# Shaping a minibinder against a HicB family antitoxin

A lone arginine sits on a strand of this binding site, among acidic side chains and a small hydrophobic patch. The target is a HicB family antitoxin from a type II toxin-antitoxin system of Enterobacterales, and the binder is a helical protein of 94 residues.

Target sequence: MRIKMKVQNIMVVAGLPAVISYEPEIGMFRGKFLGLSGYCDFISDSIQGLQDEGEISLHEYLEDCSASGIEPYAGQEKLLQIT

Starting binder: NPLKDFVEFLKDEENIKLFEKFGPVAVDAYEYIIEESEDAELNLDKVIAILKVIIDLRELFKKDKEGRRFYRKLRQKMFKVYDEFKELEEELEQ

The two are predicted to dock like this:
């Protein structure tokens, strides 16, 4: 039996990639942005709601980074000039 | 350690004041969450129950910007605890 390769659902939210998963015990989808220096996640009970929740969460994350003088992006996301 | 980090977050006096700011339902939830989080018999099922309570608090905390930021941090820290407990359960299964 071969080892199963992982497969992750990637969604673009507010112009950035996010990994999406579903947590059946909680009844929620989880999204986590990729390429950030910190942790920025969001949840919704629908895929469409993830777009809205992700946009809100990202804006709050960026505001926090700006207020703290912290670079919000790690590595290659800076090269994409995400605004 | 995500559980220790979560418990320390809950015990911060400024964070306790935020629970108090959002009313007696939020205070009751705080007492439940901290009591369960410090229980020696904490397990994945209880972590899931705590998560559901935190998610339900969203409606109370979203009234203003300070509340929304606090809810997000609270939820994020508990999801880290959840992920750790899931990982431990998977290791015990195999």
């Amino acid at each position: 039996m071969r080892i199963k390769m992982k497969v992750q659902n990637i969604m673009v939210v507010a112009g950035l990639p996010a990994v999406i998963s579903y947590e059946p015990e909680i009844g929620m989808f989880r999204g986590k942005f990729l390429g950030l220096s910190g942790y920025c996640d969001f949840i919704s009970d629908s895929i469409q709601g993830l777009q809205d929740e992700g946009e809100i969460s990202l804006h709050e994350y960026l505001e926090d980074c700006s207020a703290s003088g912290i670079e919000p992006y790690a590595g290659q996301e800076k090269l994409l000039q995400i605004t | 350690n995500p559980l220790k980090d979560f418990v320390e977050f809950l015990k911060d006096e400024e964070n306790i004041k935020l629970f108090e700011k959002f009313g007696p339902v939020a205070v009751d939830a705080y007492e439940y969450i901290i009591e369960e989080s410090e229980d020696a018999e904490l397990n994945l099922d209880k972590v899931i129950a705590i998560l559901k309570v935190i998610i339900d608090l969203r409606e109370l905390f979203k009234k203003d910007k300070e509340g929304r930021r606090f809810y997000r941090k609270l939820r994020q820290k508990m999801f880290k605890v959840y992920d750790e407990f899931k990982e431990l359960e998977e290791e015990l299964e195999q």

All structures and binding changes here are computed predictions, not experimental observations.

That arginine is target R30, which pairs with binder D83. The patch comprises target I26, M28 and I43, covered by L51 and I55 from the binder's fourth helix and F79 from its fifth. Binder R58, K65, R68, R69 and R72 face an acidic target helix carrying E53, E60, E63 and D64, while binder R75 and Q76 meet the target loop from Y39 to D41.

Each design is compared with the template, the best design so far, which is initially the starting binder.

## R72→N + Q76→Y

R72→N + Q76→Y is predicted to impair binding. Binder R72 forms salt bridges with target E60 and D64, whereas the shorter, neutral asparagine manages only a hydrogen bond to E60. Tyrosine at 76 still leans on target Y39 but loses glutamine's contacts with D41. Either loss could be responsible.

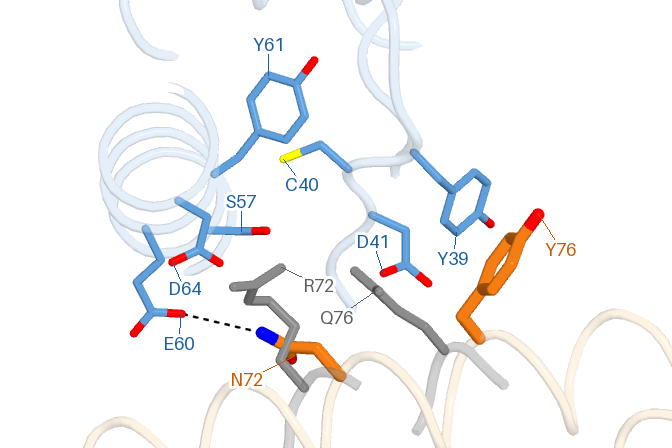
Binder Q76→Y and R72→N near target Y39, D41, E60 and D64, with old side chains gray, new ones orange and target residues blue. The close-ups each come from a single predicted structure, whose polar contacts are dashed; the text goes by what most predictions agree on, which may be fewer bonds.

## R68→H + R75→L

The design with R68→H + R75→L ranks lower. Histidine gives up the salt bridge to target E60 and only grazes E53. Leucine keeps the contact with target I43 but cannot make arginine's polar bonds to D41, and binder Q76 lets go of D41 too. The cost cannot be assigned to either change alone.

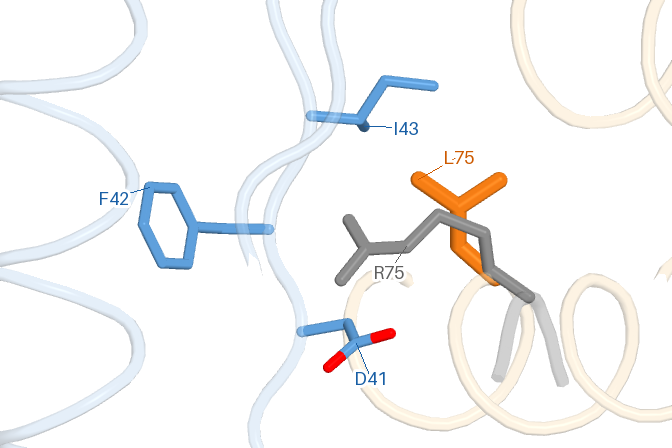
Binder R75→L beside target D41, F42 and I43.

## L51→Y + Q76→I

With L51→Y + Q76→I, predicted binding is sharply reduced. Tyrosine lies against target I26 as leucine does, but binder F79 loses that residue, perhaps crowded out by the larger ring. Isoleucine at 76 retains target Y39 and has no polar group to offer D41.

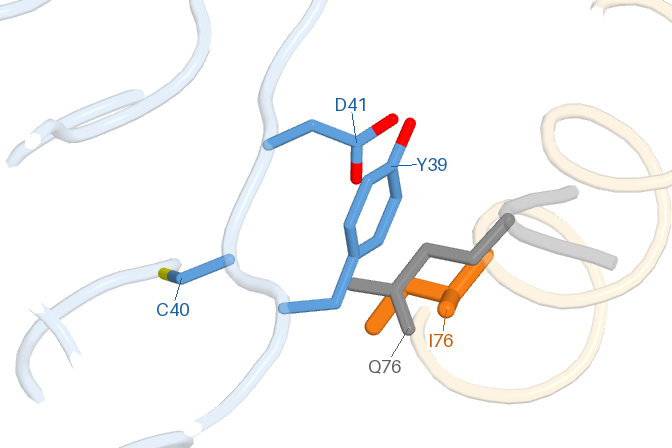
Binder Q76→I beside target Y39, C40 and D41.

## R69→F + Y71→L + R75→K

R69→F + Y71→L + R75→K is expected to hurt badly. Phenylalanine trades a salt bridge with target D64 for contact with E60, E63 and D64, probably poor company for a nonpolar ring. Leucine at 71 loses a marginal contact with target I43. Lysine at 75 preserves the charge yet merely brushes target D41 and F42, and binder Q76 again loses its hydrogen bond to D41.

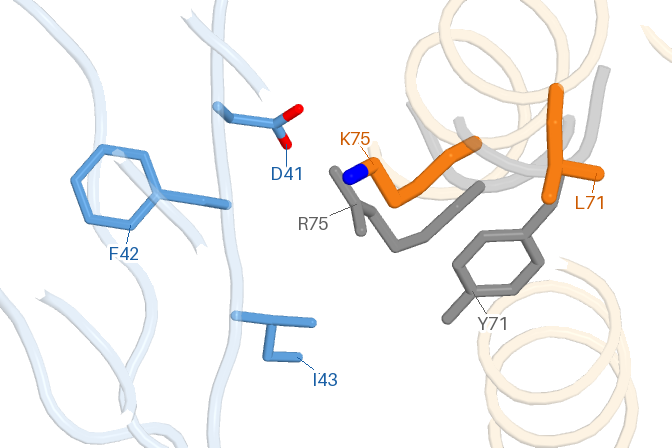
Binder R75→K and Y71→L near target D41, F42 and I43.

## F79→Y + K80→D

Predicted binding falls with F79→Y + K80→D. Tyrosine keeps target R30 and I43 but leaves I26, suggesting that a hydroxyl fits this patch awkwardly. Binder K80 has no lasting contact, and the aspartate replacing it just skims target Y39 while adding negative charge opposite an acidic surface. Binder D45 also ends up near the like-charged target E25.

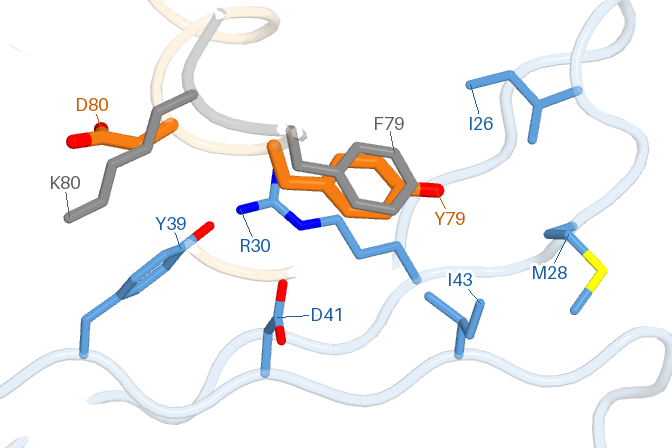
Binder F79→Y and K80→D among target I26, R30, Y39 and I43.

## R69→E + R75→Q + K86→R

R69→E + R75→Q + K86→R ranks far lower. Glutamate replaces the salt bridge to target D64 with a likely repulsion from E63. Glutamine at 75 holds target I43 but not D41, and arginine at 86 fails to reproduce lysine's bridge to target E23. Binder R58 also parts from target E53, so the design plausibly suffers from losing charge pairs across the whole site.

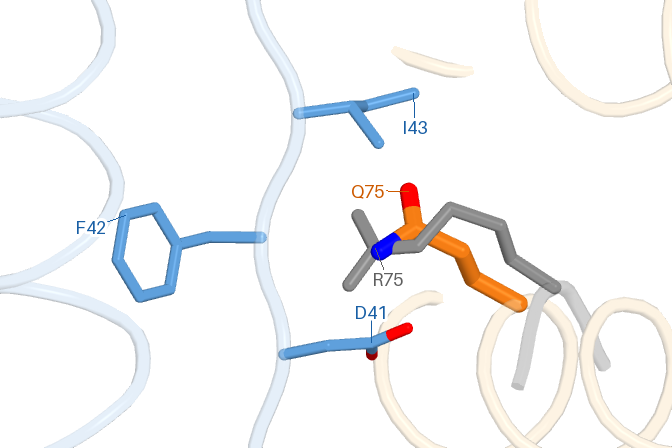
Binder R75→Q beside target D41, F42 and I43.

## F79→Y + D83→W

The pair F79→Y + D83→W is predicted to weaken binding. This time tyrosine hydrogen-bonds to target E23 and stays against R30, but leaves both I26 and I43. Tryptophan gives up the salt bridge to R30 and finds no stable partner, while binder Y82 loses its packing against target E23 and I26. One new hydrogen bond seems too little compensation.

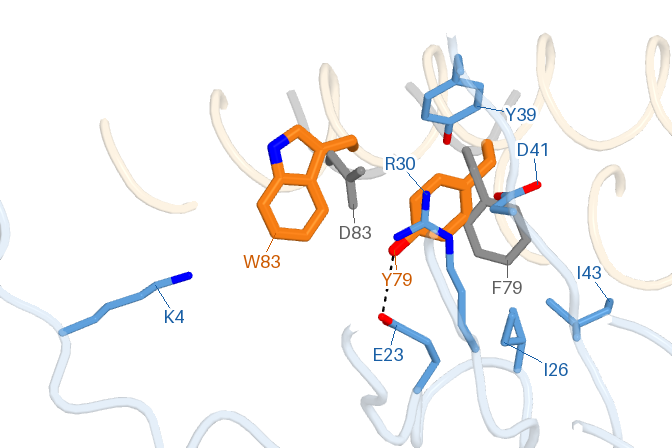
Binder F79→Y and D83→W near target E23, I26, R30 and I43.

## I48→L + R69→A + K80→R

I48→L + R69→A + K80→R is expected to hurt. Leucine reaches target I26 as well as E25, and arginine at 80 settles against target Y39. However, alanine cannot bridge to target D64, and binder Y82 again loses its packing. All three designs replacing R69 rank lower, which suggests that its charge matters, though none isolates it.

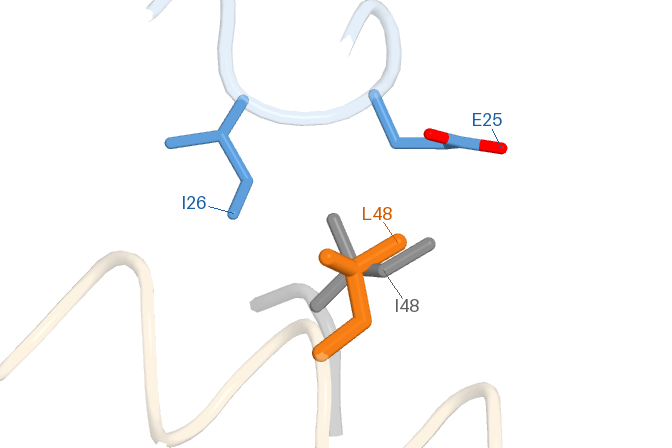
Binder I48→L beside target E25 and I26.

## R75→A + F79→L + E90→R

R75→A + F79→L + E90→R is predicted to improve binding, and this design becomes the template. Alanine abandons all of arginine's contacts with target D41 and I43, leucine at 79 keeps only I43, and position 90 makes no steady contact before or after. Elsewhere, binder I48 gains target I26, and binder R68 gains I56 and a salt bridge to E53.

Smaller side chains may let the helix settle differently, and E90→R makes the binder more positive toward an acidic target, but these effects cannot be separated. R75 is evidently dispensable here, so its loss need not explain the earlier setbacks.

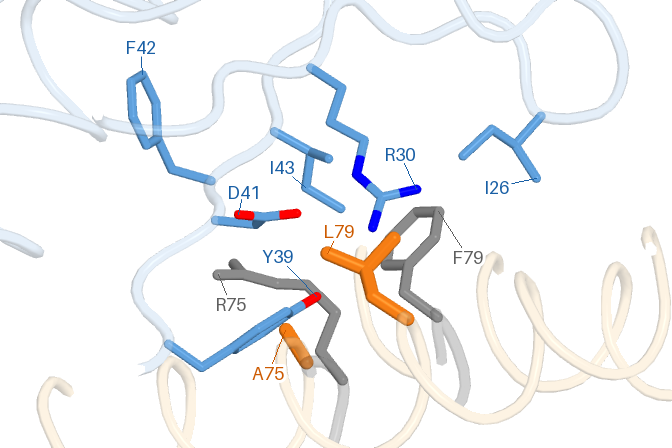
Binder F79→L and R75→A near target I26, R30, D41 and I43.

## Y30→R + Q76→M + E93→N

Against the new template, Y30→R + Q76→M + E93→N ranks lower. Binder positions 30 and 93 have no lasting target contact. Methionine rests on target Y39 and C40 but loses glutamine's hydrogen bond to the D41 backbone, and binder R58 and R68 both release target E53. As with tyrosine and isoleucine, packing alone seems not to replace the amide at 76.

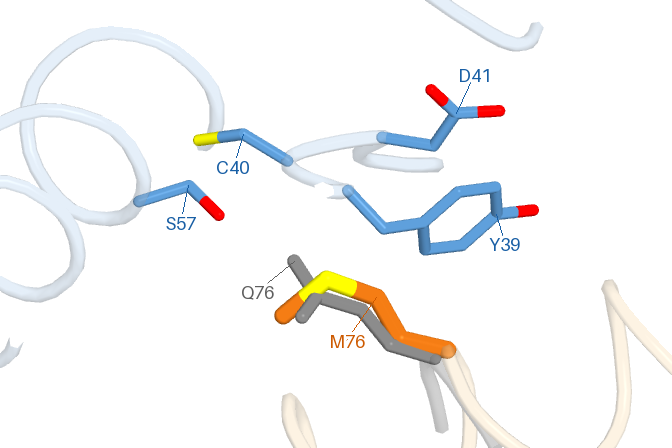
Binder Q76→M near target Y39, C40, D41 and S57.

## F22→N + D28→E + F61→M

Predicted binding is essentially unchanged by F22→N + D28→E + F61→M, and the template stays. None of these binder positions engages the target. Contacts elsewhere shuffle, with target E53 passing from binder R68 to R72 and target I26 from binder I48 to I55.

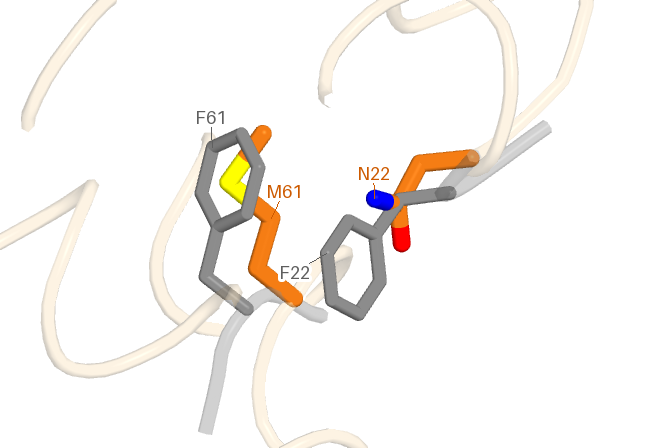
Binder F22→N and F61→M, with no target residue close enough to draw.

## R68→M + K80→L

R68→M + K80→L is expected to help, and both changes join the template. Methionine only grazes target E53, surrendering arginine's salt bridges to E53 and E60 and its contacts with I56 and S57. Leucine takes over the contact that lysine makes with target Y39 in the preceding template, and a nonpolar side chain may suit that ring better.

Binder K52 and R69 gain hydrogen bonds to the backbones of target E25 and E60 respectively, and I55 gains target I26, though binder R72 loses D64. The contacts do not clearly explain the improvement, and neither change can claim it alone.

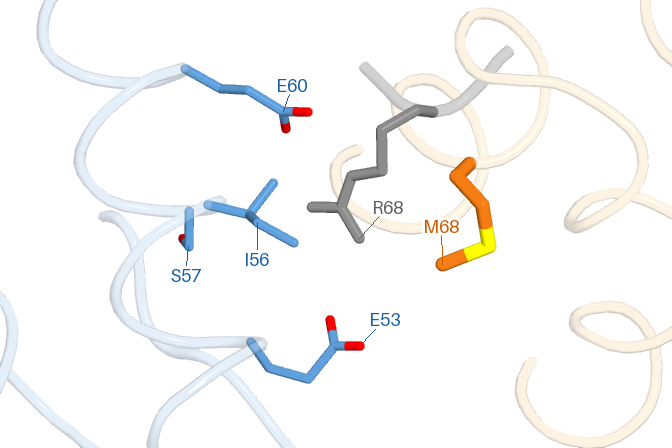
Binder R68→M near target E53, I56, S57 and E60.

## K52→R + L92→A

K52→R + L92→A ranks level with the template and is not carried forward. Arginine reproduces lysine's hydrogen bond to the target E25 backbone and its packing against I26, so either long, basic side chain appears adequate. Binder position 92 has no stable contact.

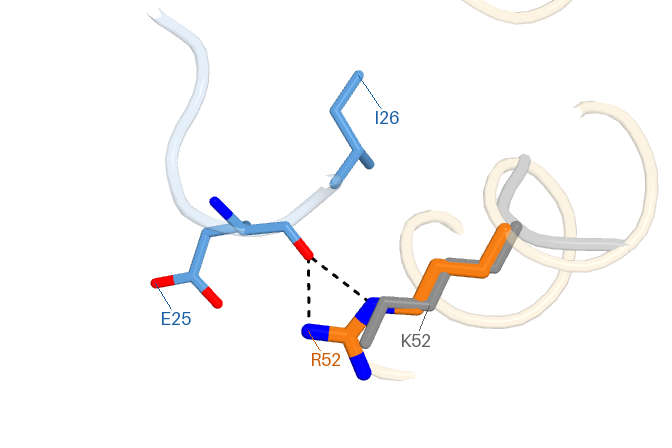
Binder K52→R beside target E25 and I26.

## L51→F + I55→K + D83→E

Predicted binding is reduced by L51→F + I55→K + D83→E. Phenylalanine adds target I43 to its contact with I26. Lysine at 55 keeps target M28 and hydrogen-bonds to the I26 backbone, but loses isoleucine's packing on I26 and I43, probably a poor trade on a hydrophobic patch. Glutamate retains the bridge to target R30 while swapping one acidic neighbour, E23, for another, D41. Binder K52 also loses its hold on the target loop.

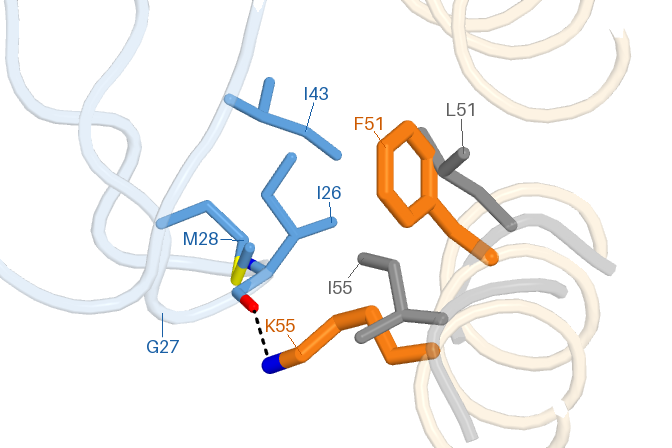
Binder I55→K and L51→F near target I26, M28 and I43.

## N1→G + E35→K + Q94→N

N1→G + E35→K + Q94→N makes no appreciable difference to predicted binding, so the template stands. These positions, at the binder's two ends and in its third helix, form no lasting target contacts. Added positive charge is apparently not enough in itself.

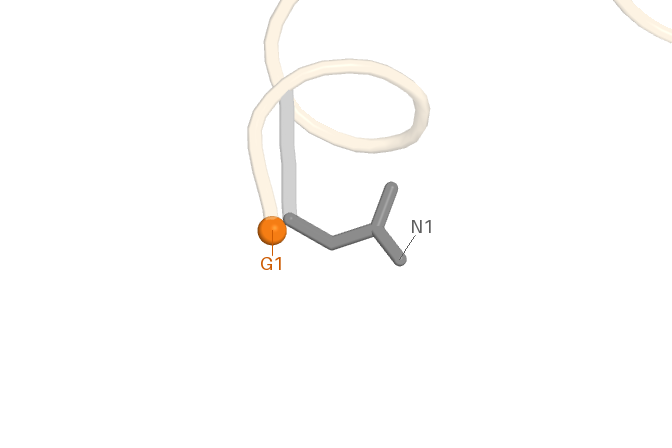
Binder N1→G, with no target residue close enough to draw.

## I48→F + D83→G

I48→F + D83→G is predicted to impair binding severely. Phenylalanine meets target E25 just as isoleucine does, gaining no new partner. Glycine removes the salt bridge to target R30 and may loosen the binder's fifth helix, where Q76 loses its backbone hydrogen bond to target Y39. Position 83 is the likelier cause, although the design does not isolate it.

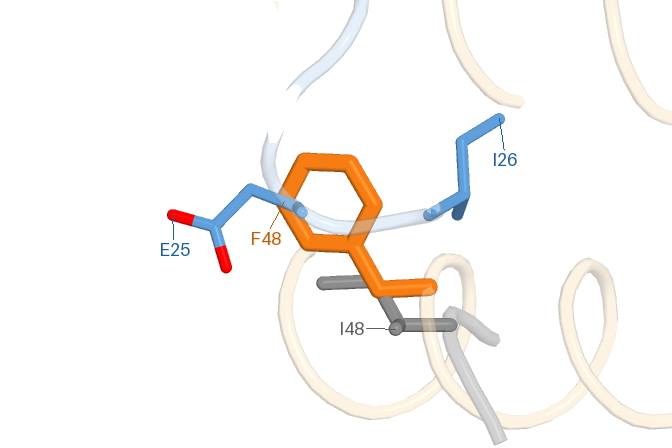
Binder I48→F beside target E25 and I26.

## R68→M + R75→A + F79→L + K80→L + E90→R

The best design overall carries these five changes. It ranks far above the starting binder, with a confidently predicted interface.

Final binder: NPLKDFVEFLKDEENIKLFEKFGPVAVDAYEYIIEESEDAELNLDKVIAILKVIIDLRELFKKDKEGMRFYRKLAQKMLLVYDEFKELERELEQ

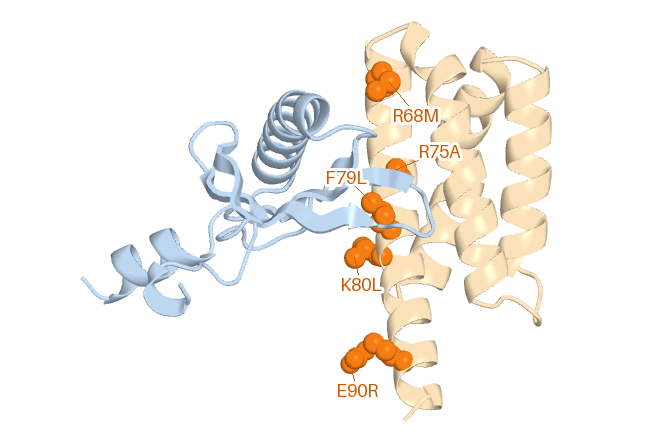
The final complex, with the target pale blue, the binder pale orange and side chains that differ from the start as orange spheres.

## What this target wants

The predictions favor long, basic side chains opposite the target's acidic helix: binder R58 for E53, R69 for E63 and D64, R72 for E53 and E60, and K73 for D64. Not every salt bridge is needed, since the best design does without R68 and R75.

At the target's loops and strands, they favor aliphatic binder residues I48, L51 and I55 over the region from E25 to M28 and I43, with lysine or arginine at 52 bonding to the E25 backbone. Binder L79 lies against target R30, and L80 against Y39. Glutamine at 76 combines packing on target Y39 and C40 with hydrogen bonds to S57 and the D41 backbone. Binder D83 answers the lone target R30, while Y82 and K86 hold target E23.

Designs rank lower when they carry aromatics at binder 48 or 51, lysine at 55, tyrosine at 79, or replacements for R69, R72, Q76 or D83. Because these changes always come in combination, the preferences are inferences, best supported at 69, 76 and 83, where several different substitutions point the same way.